# Side-chain requirements at a minibinder interface with polyketide cyclase

The target is a bacterial polyketide cyclase.

Target sequence: MNVAFDLRIERVVPISADELYAGYVDTELLKQWFTPVPWRTTEAEVDAVPGGIFRTVMCGPDGERNEGTGCVLDARPGRRFAWTNLMGPNFEPLPLGEGEFGFTVTIDFEPVGEGSRYSAVVRHVDEAGMRTHDEMGFHDGWGAALDQLVELMTRRRG

Starting binder sequence: MTIDLRGKTEEELEKIMMETASELAKKPKTQQDLMYLFYFYFALILYIKYGDKDPKIKKELQKNLQFNLSKLGVEVLVDN

Structure prediction before any mutation:
């Protein structure tokens, strides 16, 4: 159960655990990093409590618009942020659209010196979903988004 | 539709990206198709930037391109 359909990314980054957490729960910050260029996150709504909304809209260069709505599962300031696309607000079960795969995400932030260890685990409902996510480019995509978050927070210190 | 990435310059790859995206924009897409489209853009940009620098990165990005574009009905020809 614990690893069979999981994808993971772990990195030590030079920003604090509080900055990492803020990046997810402050929607003005989330919009600036969550989608790797050349697409971008144009709308975001986050209620950082279990059962709260986690909604983003990503937009592409030709006016493409992809909306995802899910549910916050855990929100511990400076420690953890977790969400799922299997439910909407108030834990309401959501059907998946055609070809979509279901998952939960848990992201842990651990202080290491003046920076942090960032650990994301994406758990998938089945092997097919995990393989689709991996083959489409999970590691490079999530890595690029994390790089954008680090760059954003570094820039804000000035 | 078939696109051929073999032996292309950076300028030619950028043109292929724009033309492919323009053709794909003419068809209705599911939300998941939009994710495949996003990863096509993302992977091709990385391929242009890093593809000639590391054979492992090149091969990985070619696989990502083939996968995402196959979901959108596009066949991709790449080096072995």
């Amino acid at each position: 159960m614990n690893v069979a359909f999981d994808l993971r990314i772990e990195r030590v980054v030079p920003i604090s655990a509080d900055e990492l957490y803020a990046g997810y729960v402050d929607t003005e910050l989330l919009k600036q990093w969550f989608t790797p260029v050349p697409w971008r996150t144009t709308e975001a709504e986050v209620d950082a409590v279990p059962g709260g909304i986690f909604r983003t809209v990503m937009c592409g260069p030709d006016g493409e618009r992809n909306e995802g709505t899910g549910c916050v599962l855990d929100a511990r300031p400076g420690r953890r942020f977790a969400w799922t696309n299997l439910m909407g607000p108030n834990f309401e079960p959501l059907p998946l659209g055609e070809g979509e795969f279901g998952f939960t995400v848990t992201i842990d932030f651990e202080p290491v010196g003046e920076g942090s260890r960032y650990s994301a685990v994406v758990r998938h409902v089945d092997e097919a979903g995990m393989r689709t996510h991996d083959e489409m480019g999970f590691h490079d995509g999530w890595g690029a988004a994390l790089d954008q978050l680090v760059e954003l927070m570094t820039r804000r210190r000035g | 539709m078939t696109i051929d990435l073999r032996g292309k310059t950076e300028e030619e790859l950028e043109k292929i990206m724009m033309e492919t995206a323009s053709e794909l924009a003419k068809k209705p897409k599911t939300q998941q198709d939009l994710m495949y489209l996003f990863y096509f853009y993302f992977a091709l940009i990385l391929y242009i930037k890093y593809g000639d620098k590391d054979p492992k990165i090149k091969k990985e990005l070619q696989k990502n391109l083939q996968f995402n574009l196959s979901k959108l009905g596009v066949e991709v020809l790449v080096d072995n």

All structures are modelled, and every statement about binding is a prediction drawn from those models rather than a measurement.

## Binder positions 39 and 34

The first round mutates the binder with Tyr39Ile, and computed binding goes down sharply. Tyr39, in the binder's second helix, lies against target Met136 and Gly137, whereas the mutant yields no reliable complex. A short, branched side chain probably cannot cover this surface as the flat ring does. The starting design remains the current lead.

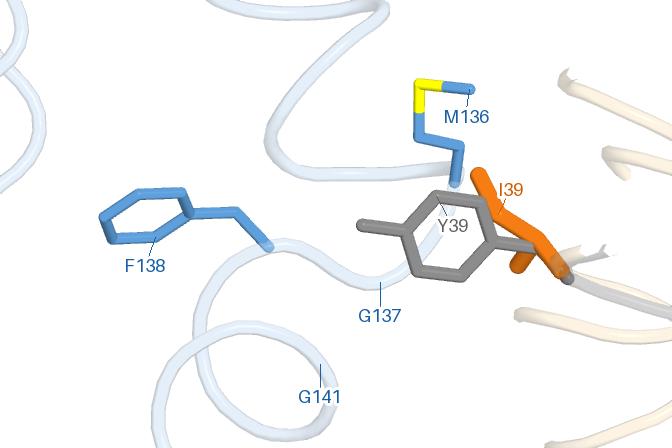
Tyr39Ile is overlaid on the earlier pose near target Met136 and Gly137, with the old side chain gray, the new one orange and target residues blue. Each close-up shows one of several predicted models, with close polar atoms joined by dashes; the text counts only contacts that most of the models share.

Leu34Glu, in the same helix, is predicted to bind much worse. Leucine rests against target Glu64 and Asn66, but glutamate keeps only Asn66, plausibly because the two acids repel. A new hydrogen bond from binder Tyr41 to target Glu64 does not compensate.

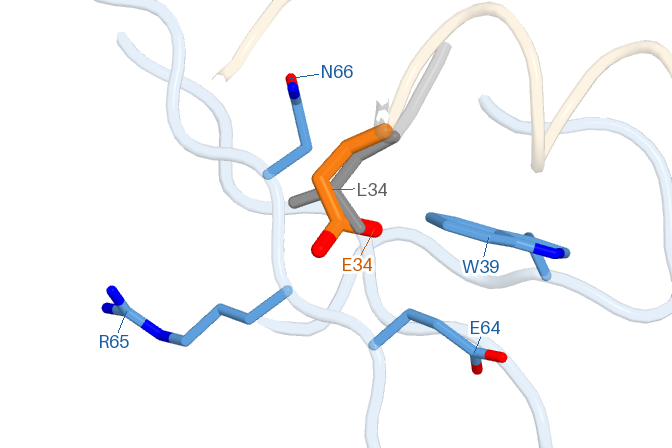
Leu34Glu is shown with target Trp39, Glu64, Arg65 and Asn66.

With Leu34Lys, computed binding goes down, though less steeply. Lysine contacts target Arg65 and Asn66 and hydrogen-bonds to the Arg65 backbone, yet it too loses Glu64. Since both charges fare worse than leucine, the site seems to prefer a nonpolar side chain.

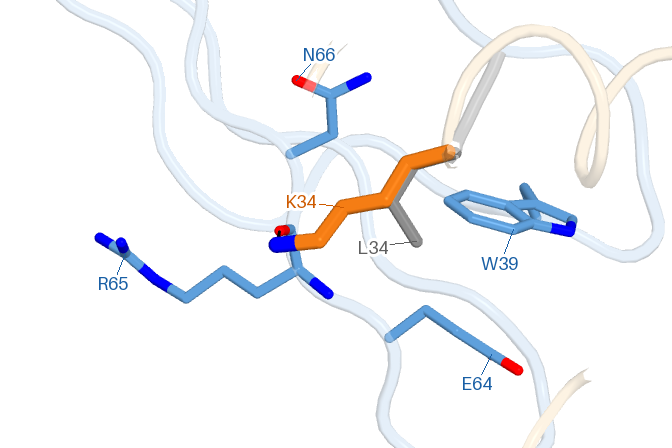
Leu34Lys is shown among target Trp39, Glu64, Arg65 and Asn66.

## The binder's loop and third helix

Thr30Asn/Asn64Ile is predicted to bind better and becomes the current lead. Binder position 30, in a loop, only grazes target Glu98 with either residue. In the third helix, position 64 trades a hydrogen bond to the backbone of target Glu135 for close contact with target Gly137 and Asp140. The added nonpolar coverage may help, but neither mutation is tested alone.

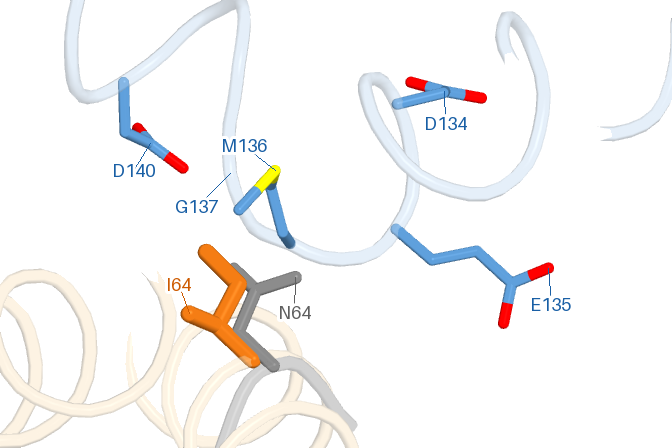
Asn64Ile is shown with target Glu135, Met136, Gly137 and Asp140.

## Along the second helix

Computed binding goes down steeply with Gln32Asp/Phe38Val. In the current lead, binder Gln32 lies against target Gly99 and Glu100, and binder Phe38 against target Pro36, Trp39 and Met58. Neither replacement holds a stable contact, and the binder shifts. Aspartate brings an acid toward target Glu100 and valine may be too small, so either could be responsible.

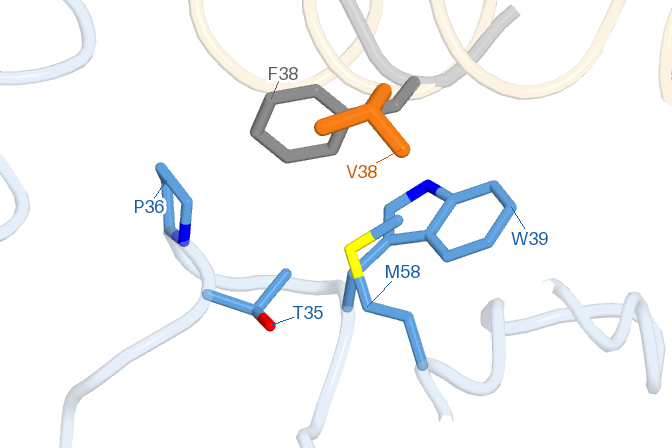
Phe38Val is shown with target Pro36, Trp39 and Met58.

Gln32Glu/Phe42Glu is also predicted to bind far worse, and no dependable complex emerges. Binder Phe42 normally spans target Pro36, Asp140, Gly141 and Ala144. The pair removes that ring and adds negative charge at two sites that already contain target acids.

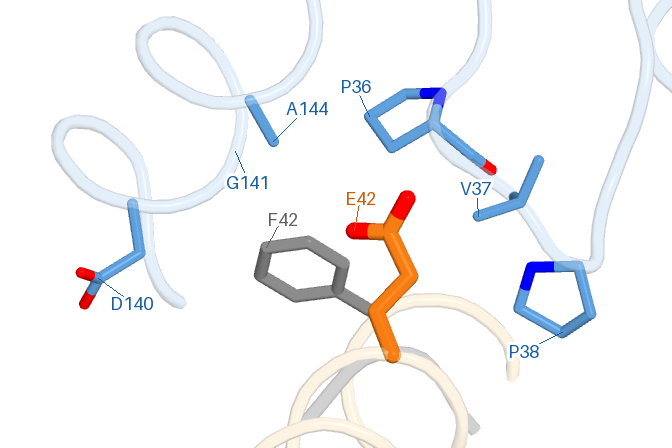
Phe42Glu is overlaid on the earlier pose near target Pro36, Asp140, Gly141 and Ala144.

For Leu37Lys, computed binding goes down a long way. Binder Leu37 touches target Trp39 and Glu64, while the lysine variant has no trustworthy placement. Lysine could in principle pair with the glutamate, but nonpolar contact with the tryptophan appears to matter more.

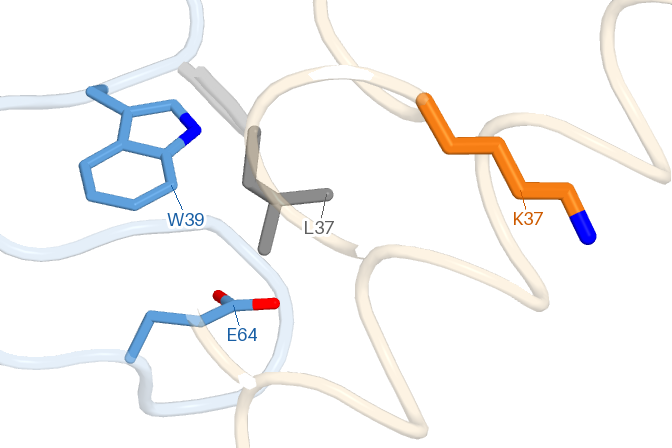
Leu37Lys is overlaid on the earlier pose beside target Trp39 and Glu64.

Leu37Trp/Tyr39Thr is predicted to bind much worse, again without a credible pose. Tryptophan may crowd target Trp39, and threonine removes the ring over target Met136 and Gly137. The earlier Tyr39Ile result suggests that losing the ring could suffice, so the effect of tryptophan remains unknown.

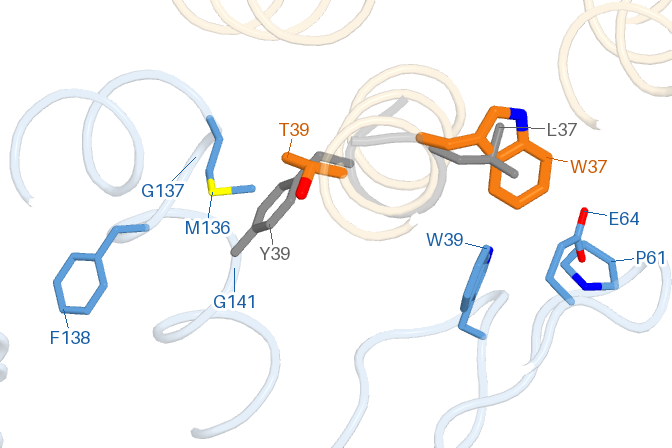
Leu37Trp/Tyr39Thr is overlaid on the earlier pose near target Trp39, Glu64, Met136 and Gly137.

With Phe42Glu alone, computed binding goes down sharply and the complex cannot be placed with confidence. This mutation therefore needs no help from Gln32Glu to disrupt the model. A carboxylate probably suits neither the nonpolar target residues Pro36 and Ala144 nor the charge of neighbouring Asp140.

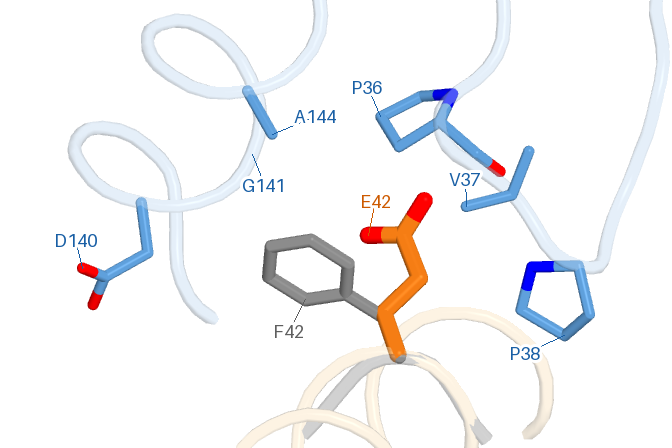
Phe42Glu is overlaid on the earlier pose among target Pro36, Asp140, Gly141 and Ala144.

Phe42Leu/Phe67Met is predicted to bind far worse. Leucine only skims the target residues that binder Phe42 covers. In the third helix, methionine keeps target Glu135 and Met136 but loses Thr132. Both replacements are hydrophobic, which suggests that size and shape matter too, although their separate costs are unresolved.

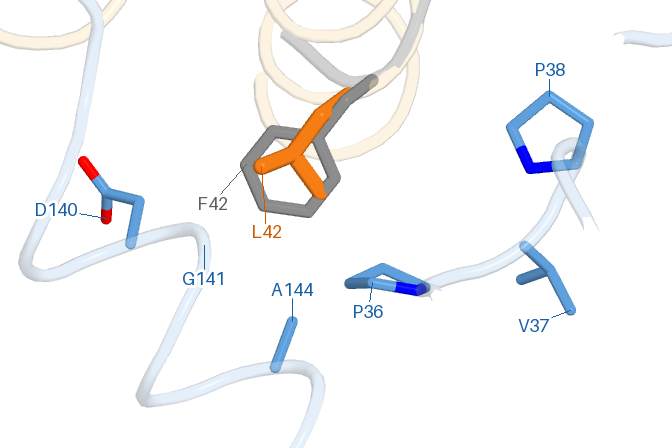
Phe42Leu is shown with target Pro36, Asp140, Gly141 and Ala144.

Leu34Asn/Ile45Leu makes computed binding go down substantially. In the current lead, binder Leu34 reaches target Trp39, Glu64 and Asn66, and asparagine loses Glu64. Binder position 45 moves from target Pro38 to Val37. Binder Tyr39 gains hydrogen bonds to target His133 and Trp142, but binder Met35 and Leu37 give up contacts, which may outweigh that gain.

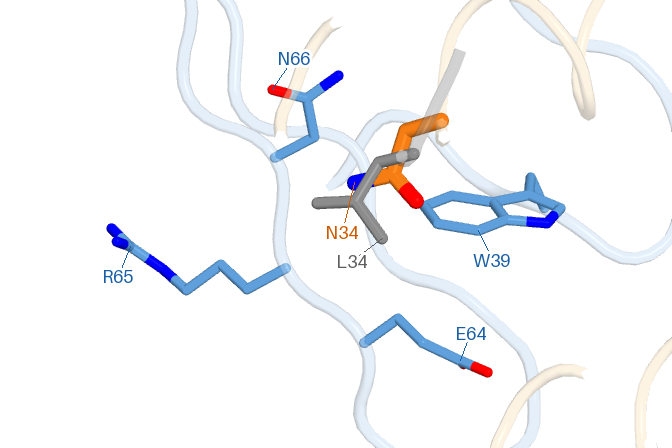
Leu34Asn is shown with target Trp39, Glu64 and Asn66.

On its own, Leu34Asn is predicted to bind much worse and gives no reliable complex. It could thus account for the preceding result without Ile45Leu. Acidic, basic and neutral polar residues now all fall below leucine here, consistent with a need for nonpolar surface near target Trp39.

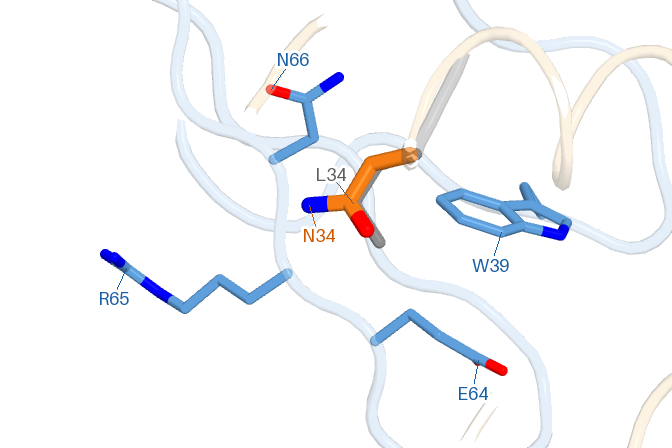
Leu34Asn is overlaid on the earlier pose beside target Trp39, Glu64 and Asn66.

## Around target Asp140 and Met136

Computed binding goes down heavily with Phe42Ser/Glu60Gln. Binder Glu60, in the third helix, sits near the like charge of target Asp140, and glutamine replaces that pairing with a hydrogen bond. Serine, however, only brushes target Pro36 and Gly141. Loss of the ring is the likelier cause given the other position 42 variants, though this round cannot separate the two.

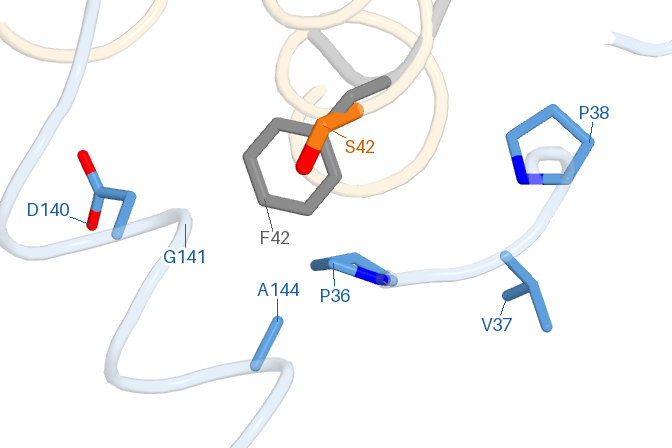
Phe42Ser is shown with target Pro36, Asp140, Gly141 and Ala144.

Ile64Glu is predicted to bind far worse. Glutamate still meets target Gly137 and Asp140, but now sets one negative charge beside another. The binder shifts, and its Gln31, Leu34 and Met35 lose contacts despite gains elsewhere. Repulsion is a plausible trigger.

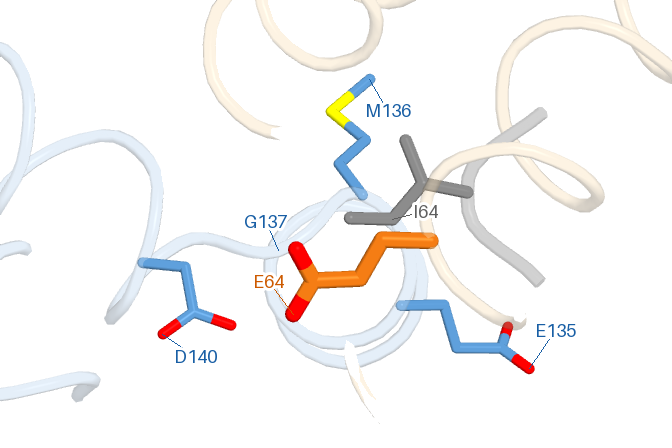
Ile64Glu is shown with target Gly137 and Asp140.

With Asn68Ile, computed binding goes down markedly and no convincing pose remains. Binder Asn68 lies against target Met136 and hydrogen-bonds to its backbone. An isoleucine side chain cannot make that bond, which may help hold the third helix in place.

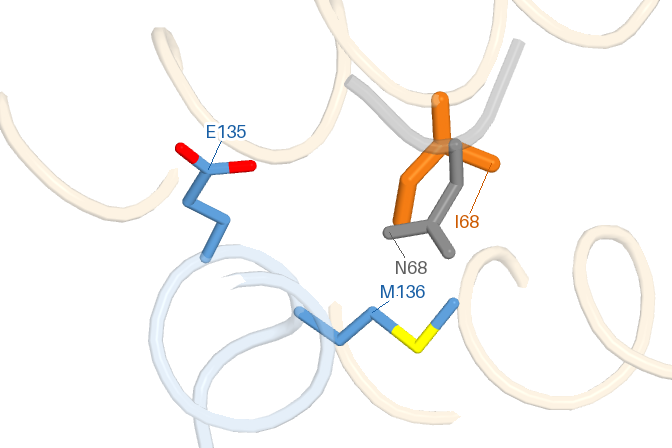
Asn68Ile is overlaid on the earlier pose next to target Glu135 and Met136.

## Binder positions 38 and 60

Phe38Tyr is predicted to bind much worse. Tyrosine keeps target Pro36 and Trp39 but exchanges Met58 for Thr35, and binder Leu34 loses its contact with target Trp39. The added hydroxyl may be too bulky or too polar for this hydrophobic site.

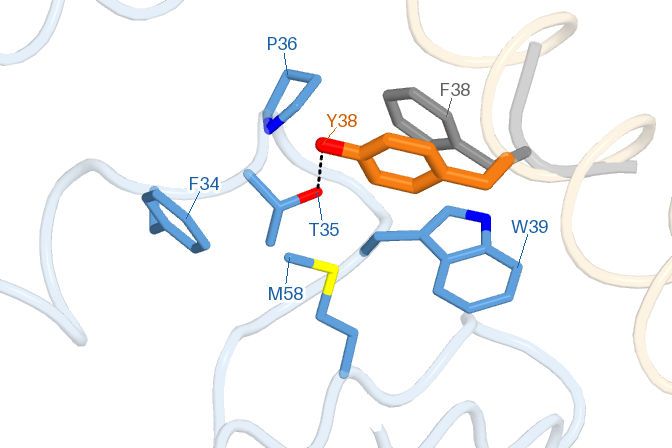
Phe38Tyr is shown with target Thr35, Pro36, Trp39 and Met58.

Computed binding goes down with Glu60Leu. The like charge beside target Asp140 disappears, but leucine scarcely reaches that residue, and binder Ile64 loses contact with it. Binder Asn30 gains a hydrogen bond to the backbone of target Glu98. These mixed changes do not clearly explain the result.

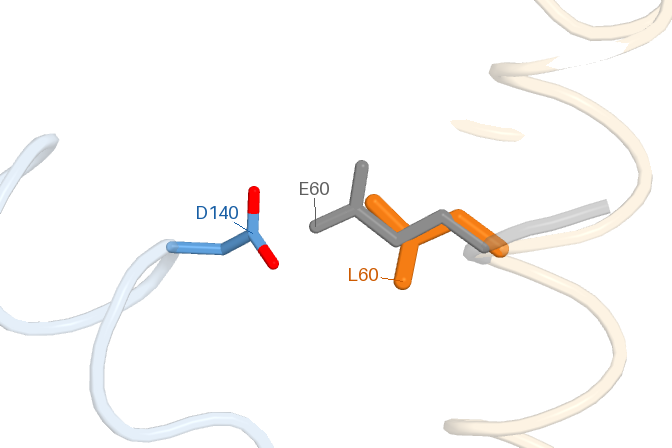
Glu60Leu is shown beside target Asp140.

Phe38Ile is predicted to bind better and becomes the current lead. Isoleucine retains target Pro36, Trp39 and Met58 while the binder shifts. In the first helix, binder Ala21 now meets target Pro38, Ser22 hydrogen-bonds to target Asp62, and Ala25 meets target Trp39. Binder Leu34 and Leu37 lose target Glu64, and Gln31 loses its backbone hydrogen bond to target Asn66. Isoleucine may be compact enough to let the first helix approach, yet large enough to keep the contacts that valine lacks in the earlier double mutant.

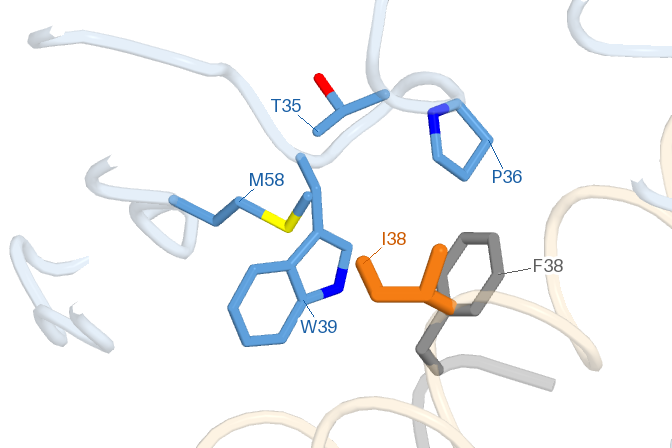
Phe38Ile is shown with target Pro36, Trp39 and Met58.

## The interface as a whole

The best design carries Thr30Asn/Phe38Ile/Asn64Ile. It is predicted to bind far better than the starting design, and its interface is modelled with confidence.

Final binder sequence: MTIDLRGKTEEELEKIMMETASELAKKPKNQQDLMYLIYFYFALILYIKYGDKDPKIKKELQKILQFNLSKLGVEVLVDN

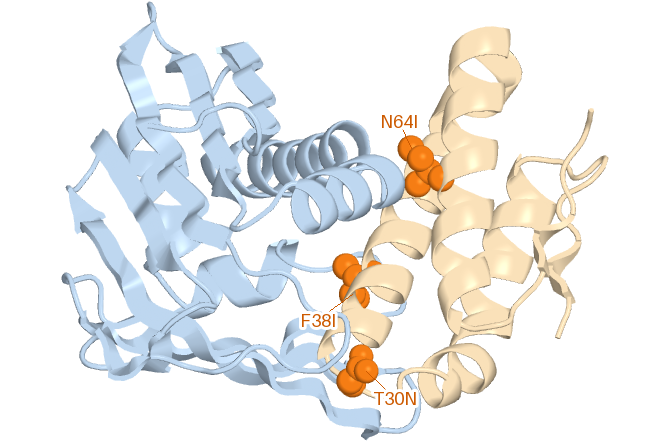
The final complex is shown with the target pale blue, the binder pale orange and side chains that differ from the start as orange spheres.

The predictions favor a largely hydrophobic second helix. Binder positions 34, 37 and 38 cover target Trp39 and its surroundings, with leucine preferred at 34 and 37 and isoleucine at 38. Aromatic rings are favored at two other positions. Binder Tyr39 covers target Met136 and Gly137 and, in the final model, hydrogen-bonds to target His133 and Trp142, while binder Phe42 sits between target Pro36, Gly141 and Ala144. On the third helix, the models favor isoleucine at 64, against target Gly137 and Asp140, and asparagine at 68, bonded to the backbone of target Met136.

The predictions argue against polar or charged residues at binder position 34, lysine at 37, tyrosine at 38, loss of the ring at 39 or 42, and acids at 42 or 64. Added hydrophobicity is not favored everywhere, since leucine at 60 and isoleucine at 68 both lower computed binding.